# Side-chain swaps in a nanobody against an Imperialibacter DUF3299 protein

The target was a DUF3299 domain-containing protein from Imperialibacter: MLQLVLGFALFVSPLQSPSLWKVFEGVRFESKYIDEEKASFYIPQFDDGLLQMDGKKYIIKGYYLPIDLSPKGIVLSRYPMATCFFCGEAGPESVMMIFPTEKLEGLKMDDELTFEGTLKLNDDDVYQLSFILTDAKRL

The starting nanobody, numbered sequentially along its chain: EVQLVESGGGLVQPGRSLTLSCAASGFFWHREPYGWYRQAPGKQRELVAAIGFEIKGMADSVKGRFTISRDNAKNSIYLQMNSLRPEDTALYYCAAMQLNRLGTMYWGQGTQVTVSS

Predicted structure:
């Protein structure tokens, strides 16, 4: 009992359990018409809890997808390519843009990668993913 | 609404080349990613090649043989397929990804590529 309480607190203390993907599952997306773009976009609705995570460091593990959405960035997915957002099988909360601190070479589709970096929440740039990890170091 | 029309498929002998074309109509954003996917009978749909901002993505099985390109003036995406093999036989789909706009992908109807002797 006492050892489980102390050991559990010490070993389960990484706040990154549950995974960051699990946190993103709770985000709702709302369709909004944007006059400047003359189109409707799905805009994430971040609650106060998630907003307090913005700008802090986290670790995330996922699958590399060879989809070029931004210069110098890579796409990390909760799911492999065949069952991911870009194959129409998962929602927008399952993908994240990663901006690594160093250029990554030799990446192949569905390589499992782990990064540590700074979370940036995006609800105002419709040409970027909703979840971004900046200054990301590959672990 | 984006509409995608693939063309250029057909029956060819191994070692030959084909060029697939994907014409996009409606609203076309040159900053958004497009891709070619393929699905052989009884298999999962797989990404073949993707093209986005500056970088092209290619499946390992087609690297060195296939090239993806886009022509924004013609609202078109191309897949150049060289050194075709029987295992490249599949229905090829063009797809447009509209990030945060509709939360979904747009698919074409597909064009059949059959490689056999």
């Amino acid at each position: 009992m006492l050892q489980l309480v102390l050991g559990f607190a010490l070993f389960v203390s990484p706040l990154q359990s549950p995974s960051l993907w699990k946190v993103f599952e709770g985000v709702r997306f709302e369709s909004k018409y944007i006059d400047e773009e003359k189109a409707s976009f799905y805009i994430p609705q971040f609650d106060d809890g998630l907003l307090q995570m913005d700008g802090k460091k986290y670790i995330i593990k996922g699958y590399y997808l060879p989809i070029d959405l931004s210069p110098k960035g890579i796409v990390l997915s909760r799911y492999p390519m065949a069952t991911c957002f870009f194959c129409g099988e998962a929602g927008p909360e399952s993908v994240m843009m990663i901006f690594p601190t160093e250029k990554l070479e030799g990446l192949k589709m569905d390589d499992e990668l782990t990064f540590e970096g700074t979370l940036k929440l995006n609800d105002d740039d419709v040409y970027q993913l909703s979840f971004i990890l900046t200054d990301a170091k590959r672990l | 609404e984006v509409q995608l029309v693939e063309s250029g498929g057909g029956l060819v002998q191994p070692g030959r080349s084909l060029t697939l074309s994907c014409a996009a109509s409606g609203f076309f954003w040159h900053r958004e990613p497009y891709g070619w996917y393929r699905q052989a009978p009884g298999k999962q749909r797989e990404l073949v090649a993707a093209i986005g901002f500056e970088i092209k993505g290619m499946a390992d099985s087609v690297k060195g043989r296939f090239t993806i390109s886009r022509d924004n003036a013609k609202n078109s995406i191309y897949l150049q397929m060289n050194s075709l093999r029987p295992e490249d036989t599949a229905l090829y789909y063009c797809a447009a990804m509209q990030l945060n706009r509709l939360g979904t992908m747009y698919w074409g109807q597909g064009t059949q590529v059959t490689v056999s002797s």

Every structure and binding outcome described here came from computation, not from experiment.

## CDR2 and CDR3 at the target's Asp68 loop and Phe41 strand

The first variant combined Ile55Phe in CDR2 with Thr104Glu in CDR3 and was predicted to diminish binding. Ile55 had rested against target Asp68 and hydrogen-bonded to it through its own backbone, while Thr104 had no consistent partner. The variant could not be placed reliably, so neither the bulky ring nor the added charge could be singled out. The starting design remained the running best.

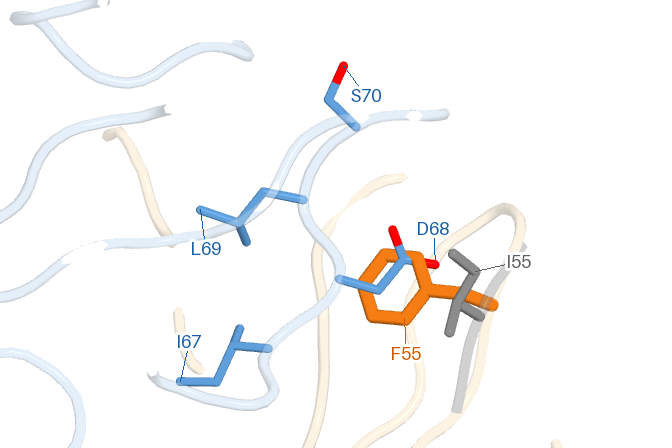
Ile55Phe laid onto the earlier pose near target Ile67, Asp68 and Leu69, with the old side chain gray, the new one orange and target residues blue. Here and below, any dashes link polar atoms that lie close in one sampled model; the text goes by what most predictions agree on, which may be fewer bonds.

Arg101Pro, in CDR3, was also predicted to diminish binding. Arginine had lain against target Ala39 and Phe41, whereas proline left the binding geometry uncertain. Proline lacks arginine's reach and restricts the backbone, either of which may have mattered.

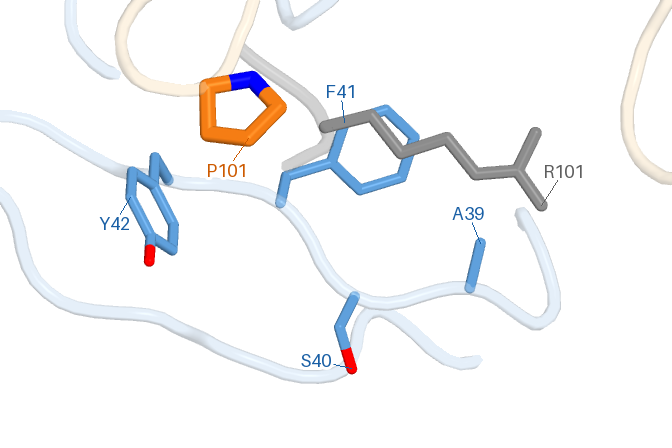
Arg101Pro overlaid on the earlier pose, beside target residues Ala39 to Tyr42.

Together, Ile55Thr and Leu102Pro were predicted to boost binding greatly. Thr55 kept isoleucine's contacts with target Asp68, reached Pro66 and added hydrogen bonds to the target backbone from Pro66 to Asp68. In CDR3, Leu102 had only grazed target Ser40 and Tyr42, but proline settled against both and against Phe41. Elsewhere, binder Gln98 gained a hydrogen bond to the backbone of target Phe85, while framework Tyr37 lost its contacts. Both swaps were carried forward in the new running best.

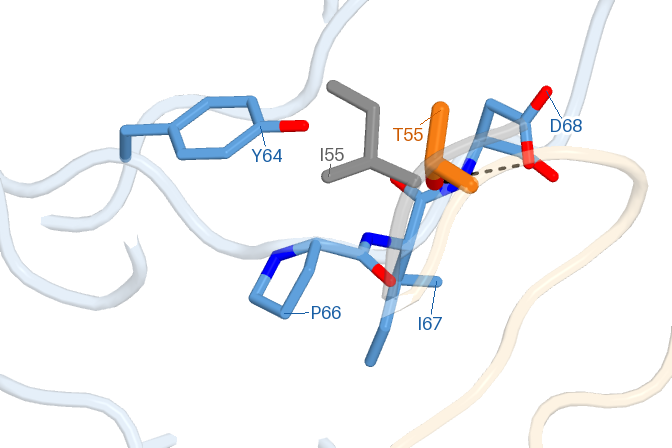
Ile55Thr near target Pro66, Ile67 and Asp68, with the old binder laid onto the new pose.

Reversing one of them, Pro102Leu, was predicted to diminish binding. Leucine touched target Ser31, Ser40 and Tyr42 but missed Phe41, and binder Gln98 lost a backbone hydrogen bond with target Phe86. This variant isolated a contribution from proline, whose compact ring probably fitted the strand better. Pro102 stayed.

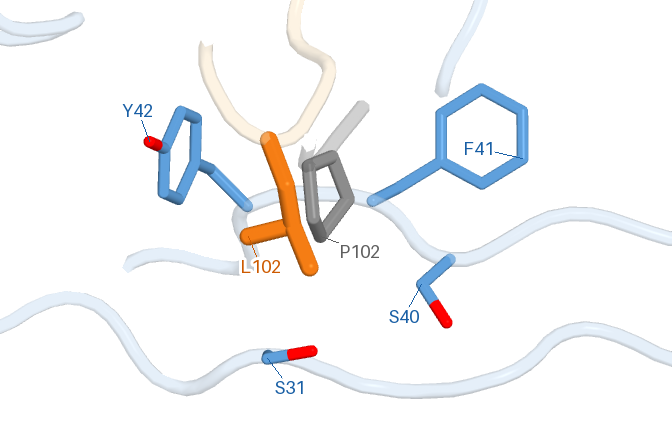
Pro102Leu with target Ser31, Ser40, Phe41 and Tyr42.

Tried again on the new running best, Arg101Pro was predicted to diminish binding sharply. Arginine had leaned on target Phe41, and no dependable arrangement emerged without it. Two consecutive prolines may have constrained CDR3 too much.

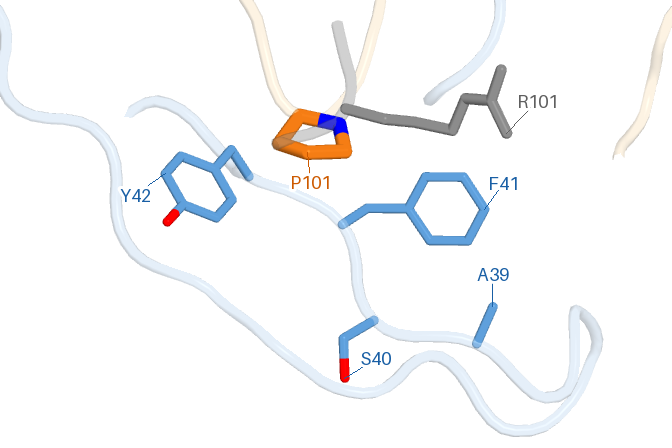
Arg101Pro alongside target Ala39, Ser40, Phe41 and Tyr42.

Thr55Val was predicted to boost binding by a wide margin. Valine has nearly threonine's shape, with a methyl group in place of the hydroxyl. It gave up all the hydrogen bonds at this position and nestled against target Pro66, Ile67 and Asp68, suggesting that a snug nonpolar fit was worth more here. CDR1 gained too: Trp29 reached target Leu69, and Arg31 met target Pro71 and hydrogen-bonded to the Asp68 backbone. The running best now carried Val55 and Pro102.

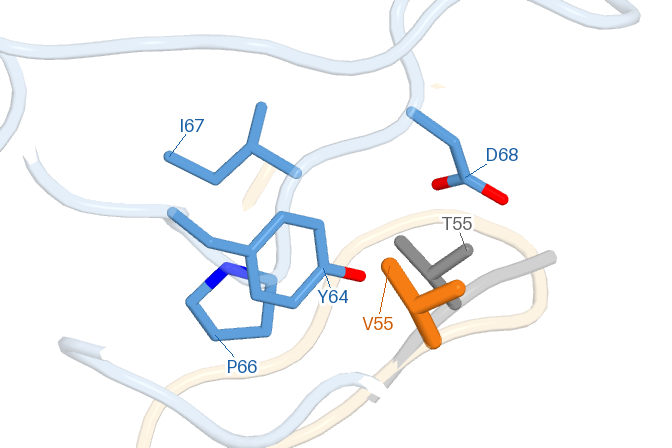
Thr55Val among target Tyr64, Pro66, Ile67 and Asp68.

## CDR1 beside the target's Ile67

With Pro33Leu in CDR1, predicted binding diminished steeply. Proline had sat against target Ile67, while the longer leucine reached Leu69 and Phe86 instead, and the nanobody shifted. Binder Trp29 and Arg31 both let go of target Leu69, and Arg31 lost its bond to the Asp68 backbone. Proline may have held CDR1 in a shape that supported these contacts.

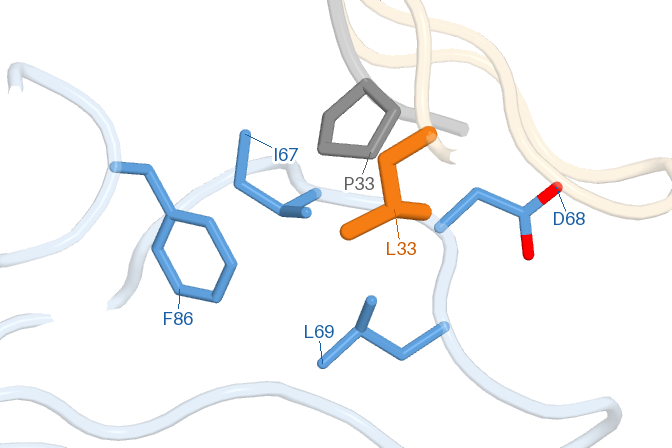
Pro33Leu near target Ile67, Leu69 and Phe86.

## CDR3 around the target's Tyr42 and Phe86

Pairing Ala59Gly in CDR2 with Asn100Ser in CDR3 was predicted to diminish binding greatly. Ala59 had merely brushed target Met109. Asn100 had linked two target segments, through a backbone-to-backbone hydrogen bond with Tyr42 and another bond to the Val126 backbone. Serine may have been too short to span them, but with two swaps and no trustworthy model of the complex, the cause stayed open.

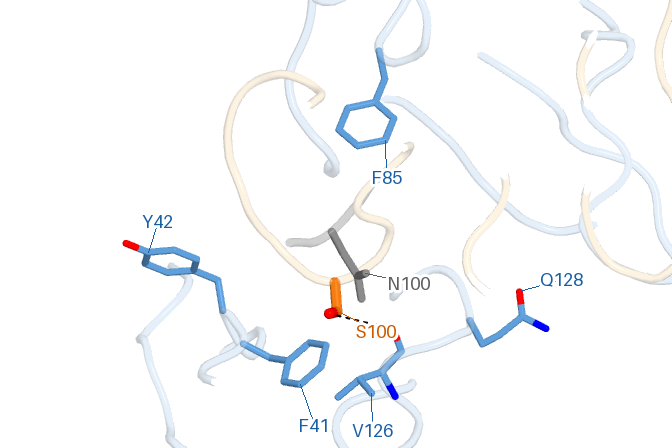
Asn100Ser with target Tyr42, Val126 and Gln128.

On its own, Asn100Ile was predicted to diminish binding. Isoleucine touched target Tyr127 but made neither of asparagine's hydrogen bonds. Trading polar bonds for nonpolar contact had suited binder position 55, yet here the bonds appeared more valuable.

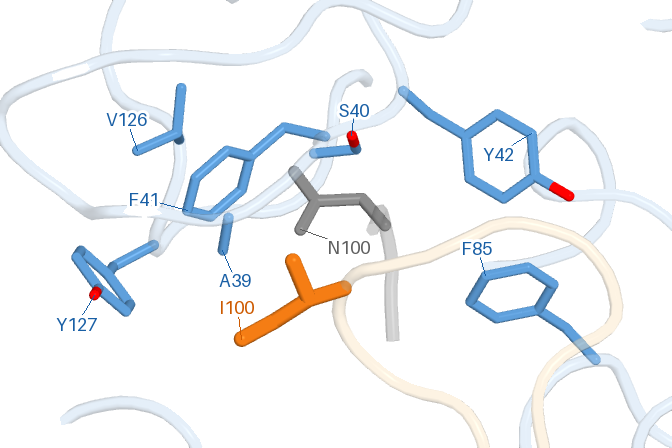
Asn100Ile near target Tyr42, Val126 and Tyr127.

A variant carrying Met97Trp and Asn100Met was predicted to diminish binding severely. Met97 had fitted against target Met81 and Phe86, and Asn100 had bonded to target Tyr42 and Val126. The variant found no convincing position on the target. Tryptophan's bulk and the loss of asparagine's amide were both plausible causes.

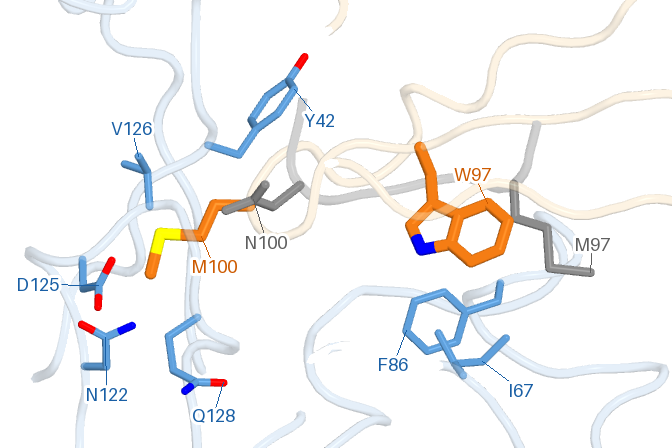
Asn100Met and Met97Trp with target Tyr42, Ile67, Phe86 and Val126.

Met97Phe alone was predicted to diminish binding strongly. The ring kept contact with target Phe86 but exchanged Met81 for Cys87, and CDR1 lost contacts with target Asp68, Leu69 and Pro71. Both side chains are hydrophobic, so the difference probably lay in shape: methionine can bend into spaces that a rigid ring cannot.

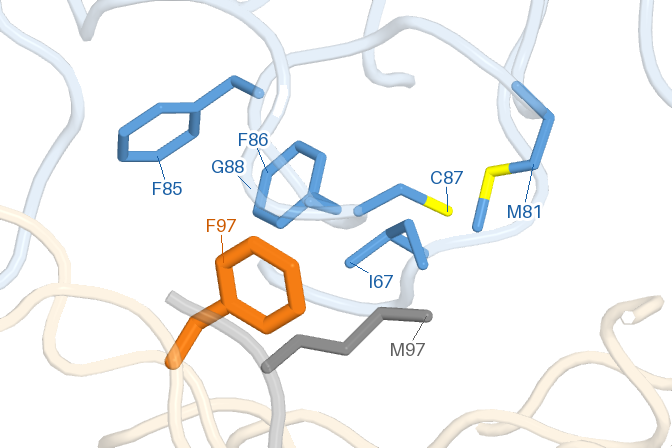
Met97Phe beside target Met81, Phe86 and Cys87.

## CDR1 and CDR2 around the target's Asp68

Predicted binding diminished greatly when Arg31Phe was combined with Glu54Asn. Arg31 had formed a salt bridge with target Asp68, bonded to its backbone and lain along Leu69 and Pro71. Glu54 had offered the same aspartate a backbone hydrogen bond while bringing a like charge close. The variant's placement was unresolved. Any relief of repulsion may have been outweighed by losing arginine, though neither swap was tested separately.

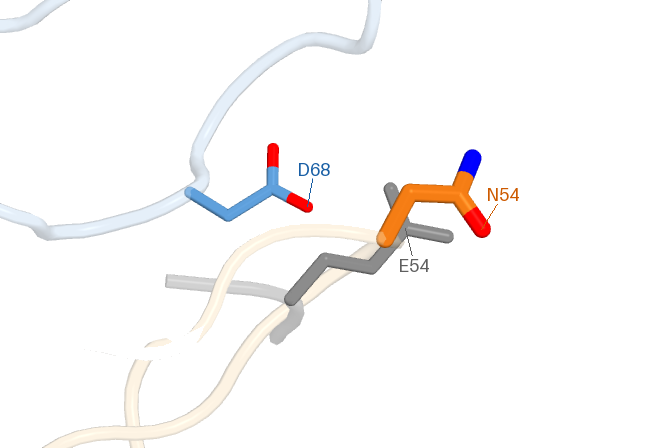
Glu54Asn next to target Asp68.

Val55His was predicted to diminish binding. Histidine hydrogen-bonded to target Tyr64 and, through its backbone, to Asp68, but lost valine's contact with Ile67. Binder Trp29 also came away from target Leu69 and Tyr127. As with threonine, extra hydrogen bonds apparently could not replace valine's compact fit.

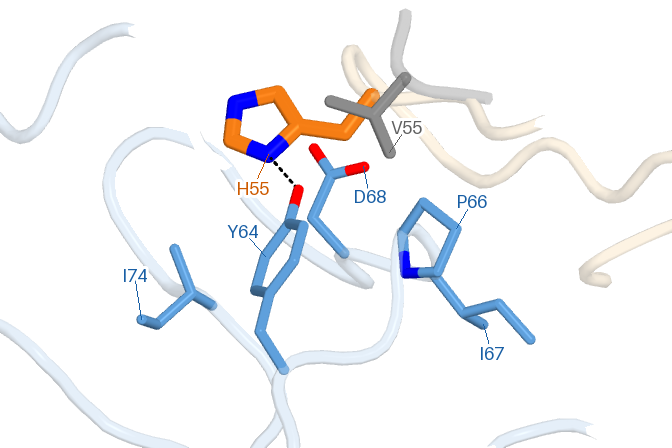
Val55His with target Tyr64, Pro66, Ile67 and Asp68.

## CDR3 along the target's strand and helix

Arg101Pro, now in the presence of Val55, was predicted to diminish binding heavily. Proline touched target Tyr42 where arginine had touched Phe41, and the nanobody moved, shedding Trp29's contacts. Proline had thus fared poorly at binder position 101 in three backgrounds, despite suiting the position next door.

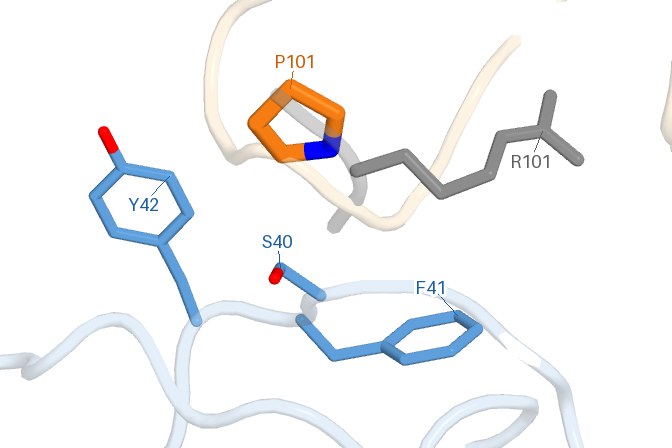
Arg101Pro against target Ser40, Phe41 and Tyr42.

The double swap of Leu99Ile and Pro102Glu was predicted to diminish binding sharply. Leu99 had rested on target Phe86, whereas isoleucine met Leu69 and the stretch from Tyr127 to Leu129. Glu102 hydrogen-bonded to target Ser31 and Ser40 but lacked proline's contact with Phe41. The nanobody was repositioned and Trp29 again lost its partners, so the new local contacts seemed to come at the expense of the wider interface.

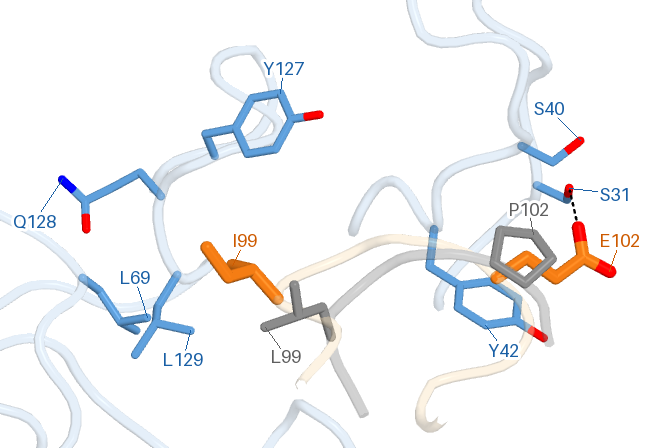
Pro102Glu and Leu99Ile with target Ser31, Ser40, Tyr42, Leu69 and Tyr127.

For Met97Ile with Gln98Val, the prediction was greatly diminished binding. Ile97 retained target Phe86 but not Met81. Gln98 had hydrogen-bonded to the backbones of target Phe85 and Phe86 and pressed against both and Gly88, while valine only skimmed Phe85 in a displaced complex. Valine has neither glutamine's length nor its amide, a likely cost that could not be separated from the neighboring swap.

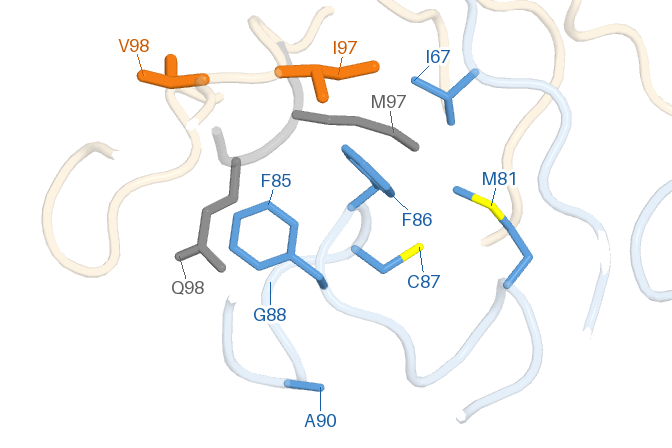
Met97Ile and Gln98Val near target Met81, Phe85, Phe86 and Gly88.

Met97Leu plus Asn100Arg was predicted to diminish binding. Leu97 likewise kept target Phe86 and lost Met81. Arg100 preserved the bonds to target Tyr42 and Val126 and added others to the Asp125 and Gln128 backbones, while binder Arg31 lost its bond to the backbone of target Asp68. These mixed gains and losses did not clearly explain the outcome.

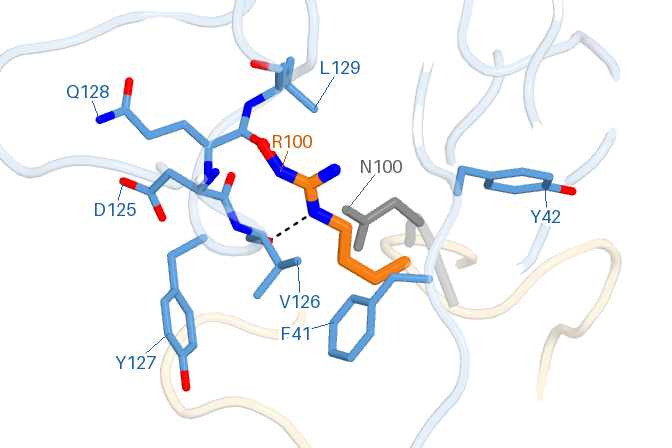
Asn100Arg among target Phe41, Tyr42, Asp125, Val126 and Gln128.

## The CDR2 backbone at the target's Pro66

Gly52Val was predicted to diminish binding drastically. Glycine had shared a backbone hydrogen bond with target Pro66, and the valine variant yielded no reliable complex. Having no side chain probably let glycine approach closely or adopt a bend that valine could not.

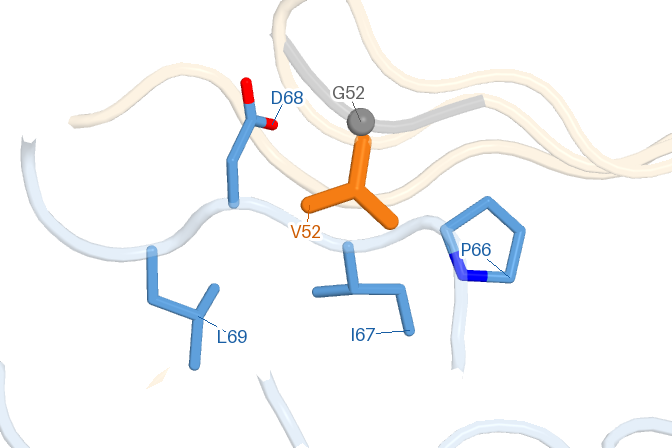
Gly52Val superimposed on the earlier pose, near target residues Pro66 to Leu69.

## The interface as a whole

The best design overall came from the Thr55Val swap. It differed from the start by Ile55Val and Leu102Pro, was predicted to bind far better, and had a confidently modelled interface.

Its sequence: EVQLVESGGGLVQPGRSLTLSCAASGFFWHREPYGWYRQAPGKQRELVAAIGFEVKGMADSVKGRFTISRDNAKNSIYLQMNSLRPEDTALYYCAAMQLNRPGTMYWGQGTQVTVSS

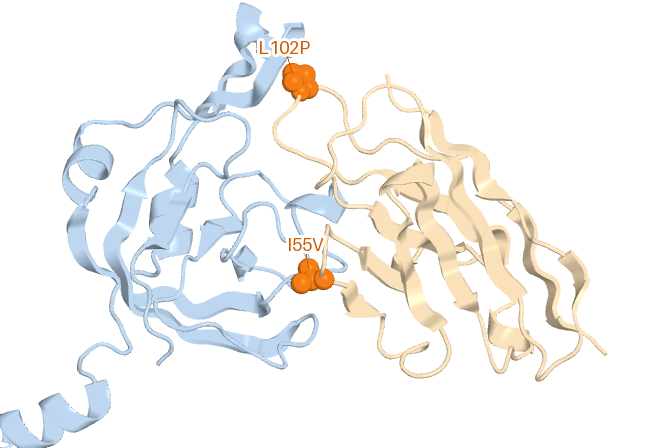
The final complex, with the target pale blue, the binder pale orange and the Ile55Val and Leu102Pro side chains as orange spheres.

At the target's loop from Pro66 to Pro71, the predictions favored a small, branched, nonpolar valine at binder position 55, glycine at 52 and proline at 33. Binder Arg31 supplied a positive charge for target Asp68, and Trp29 spanned target Leu69 and Tyr127.

In CDR3, they favored flexible Met97 against target Met81 and Phe86, an amide at 100 between target Tyr42 and Val126, and long Arg101 followed by compact Pro102 on the target's Phe41 strand. Binder Gln98 and Leu99 engaged the helix around target Phe86, although they, like Arg31, were only changed in double swaps.

The predictions argued against larger or polar replacements for binder Val55, an aromatic ring at 97, a branched side chain at 52 and proline at 101. They also warned against judging a swap by its own new contacts, since several variants with lower predicted binding gained some while losing others in CDR1.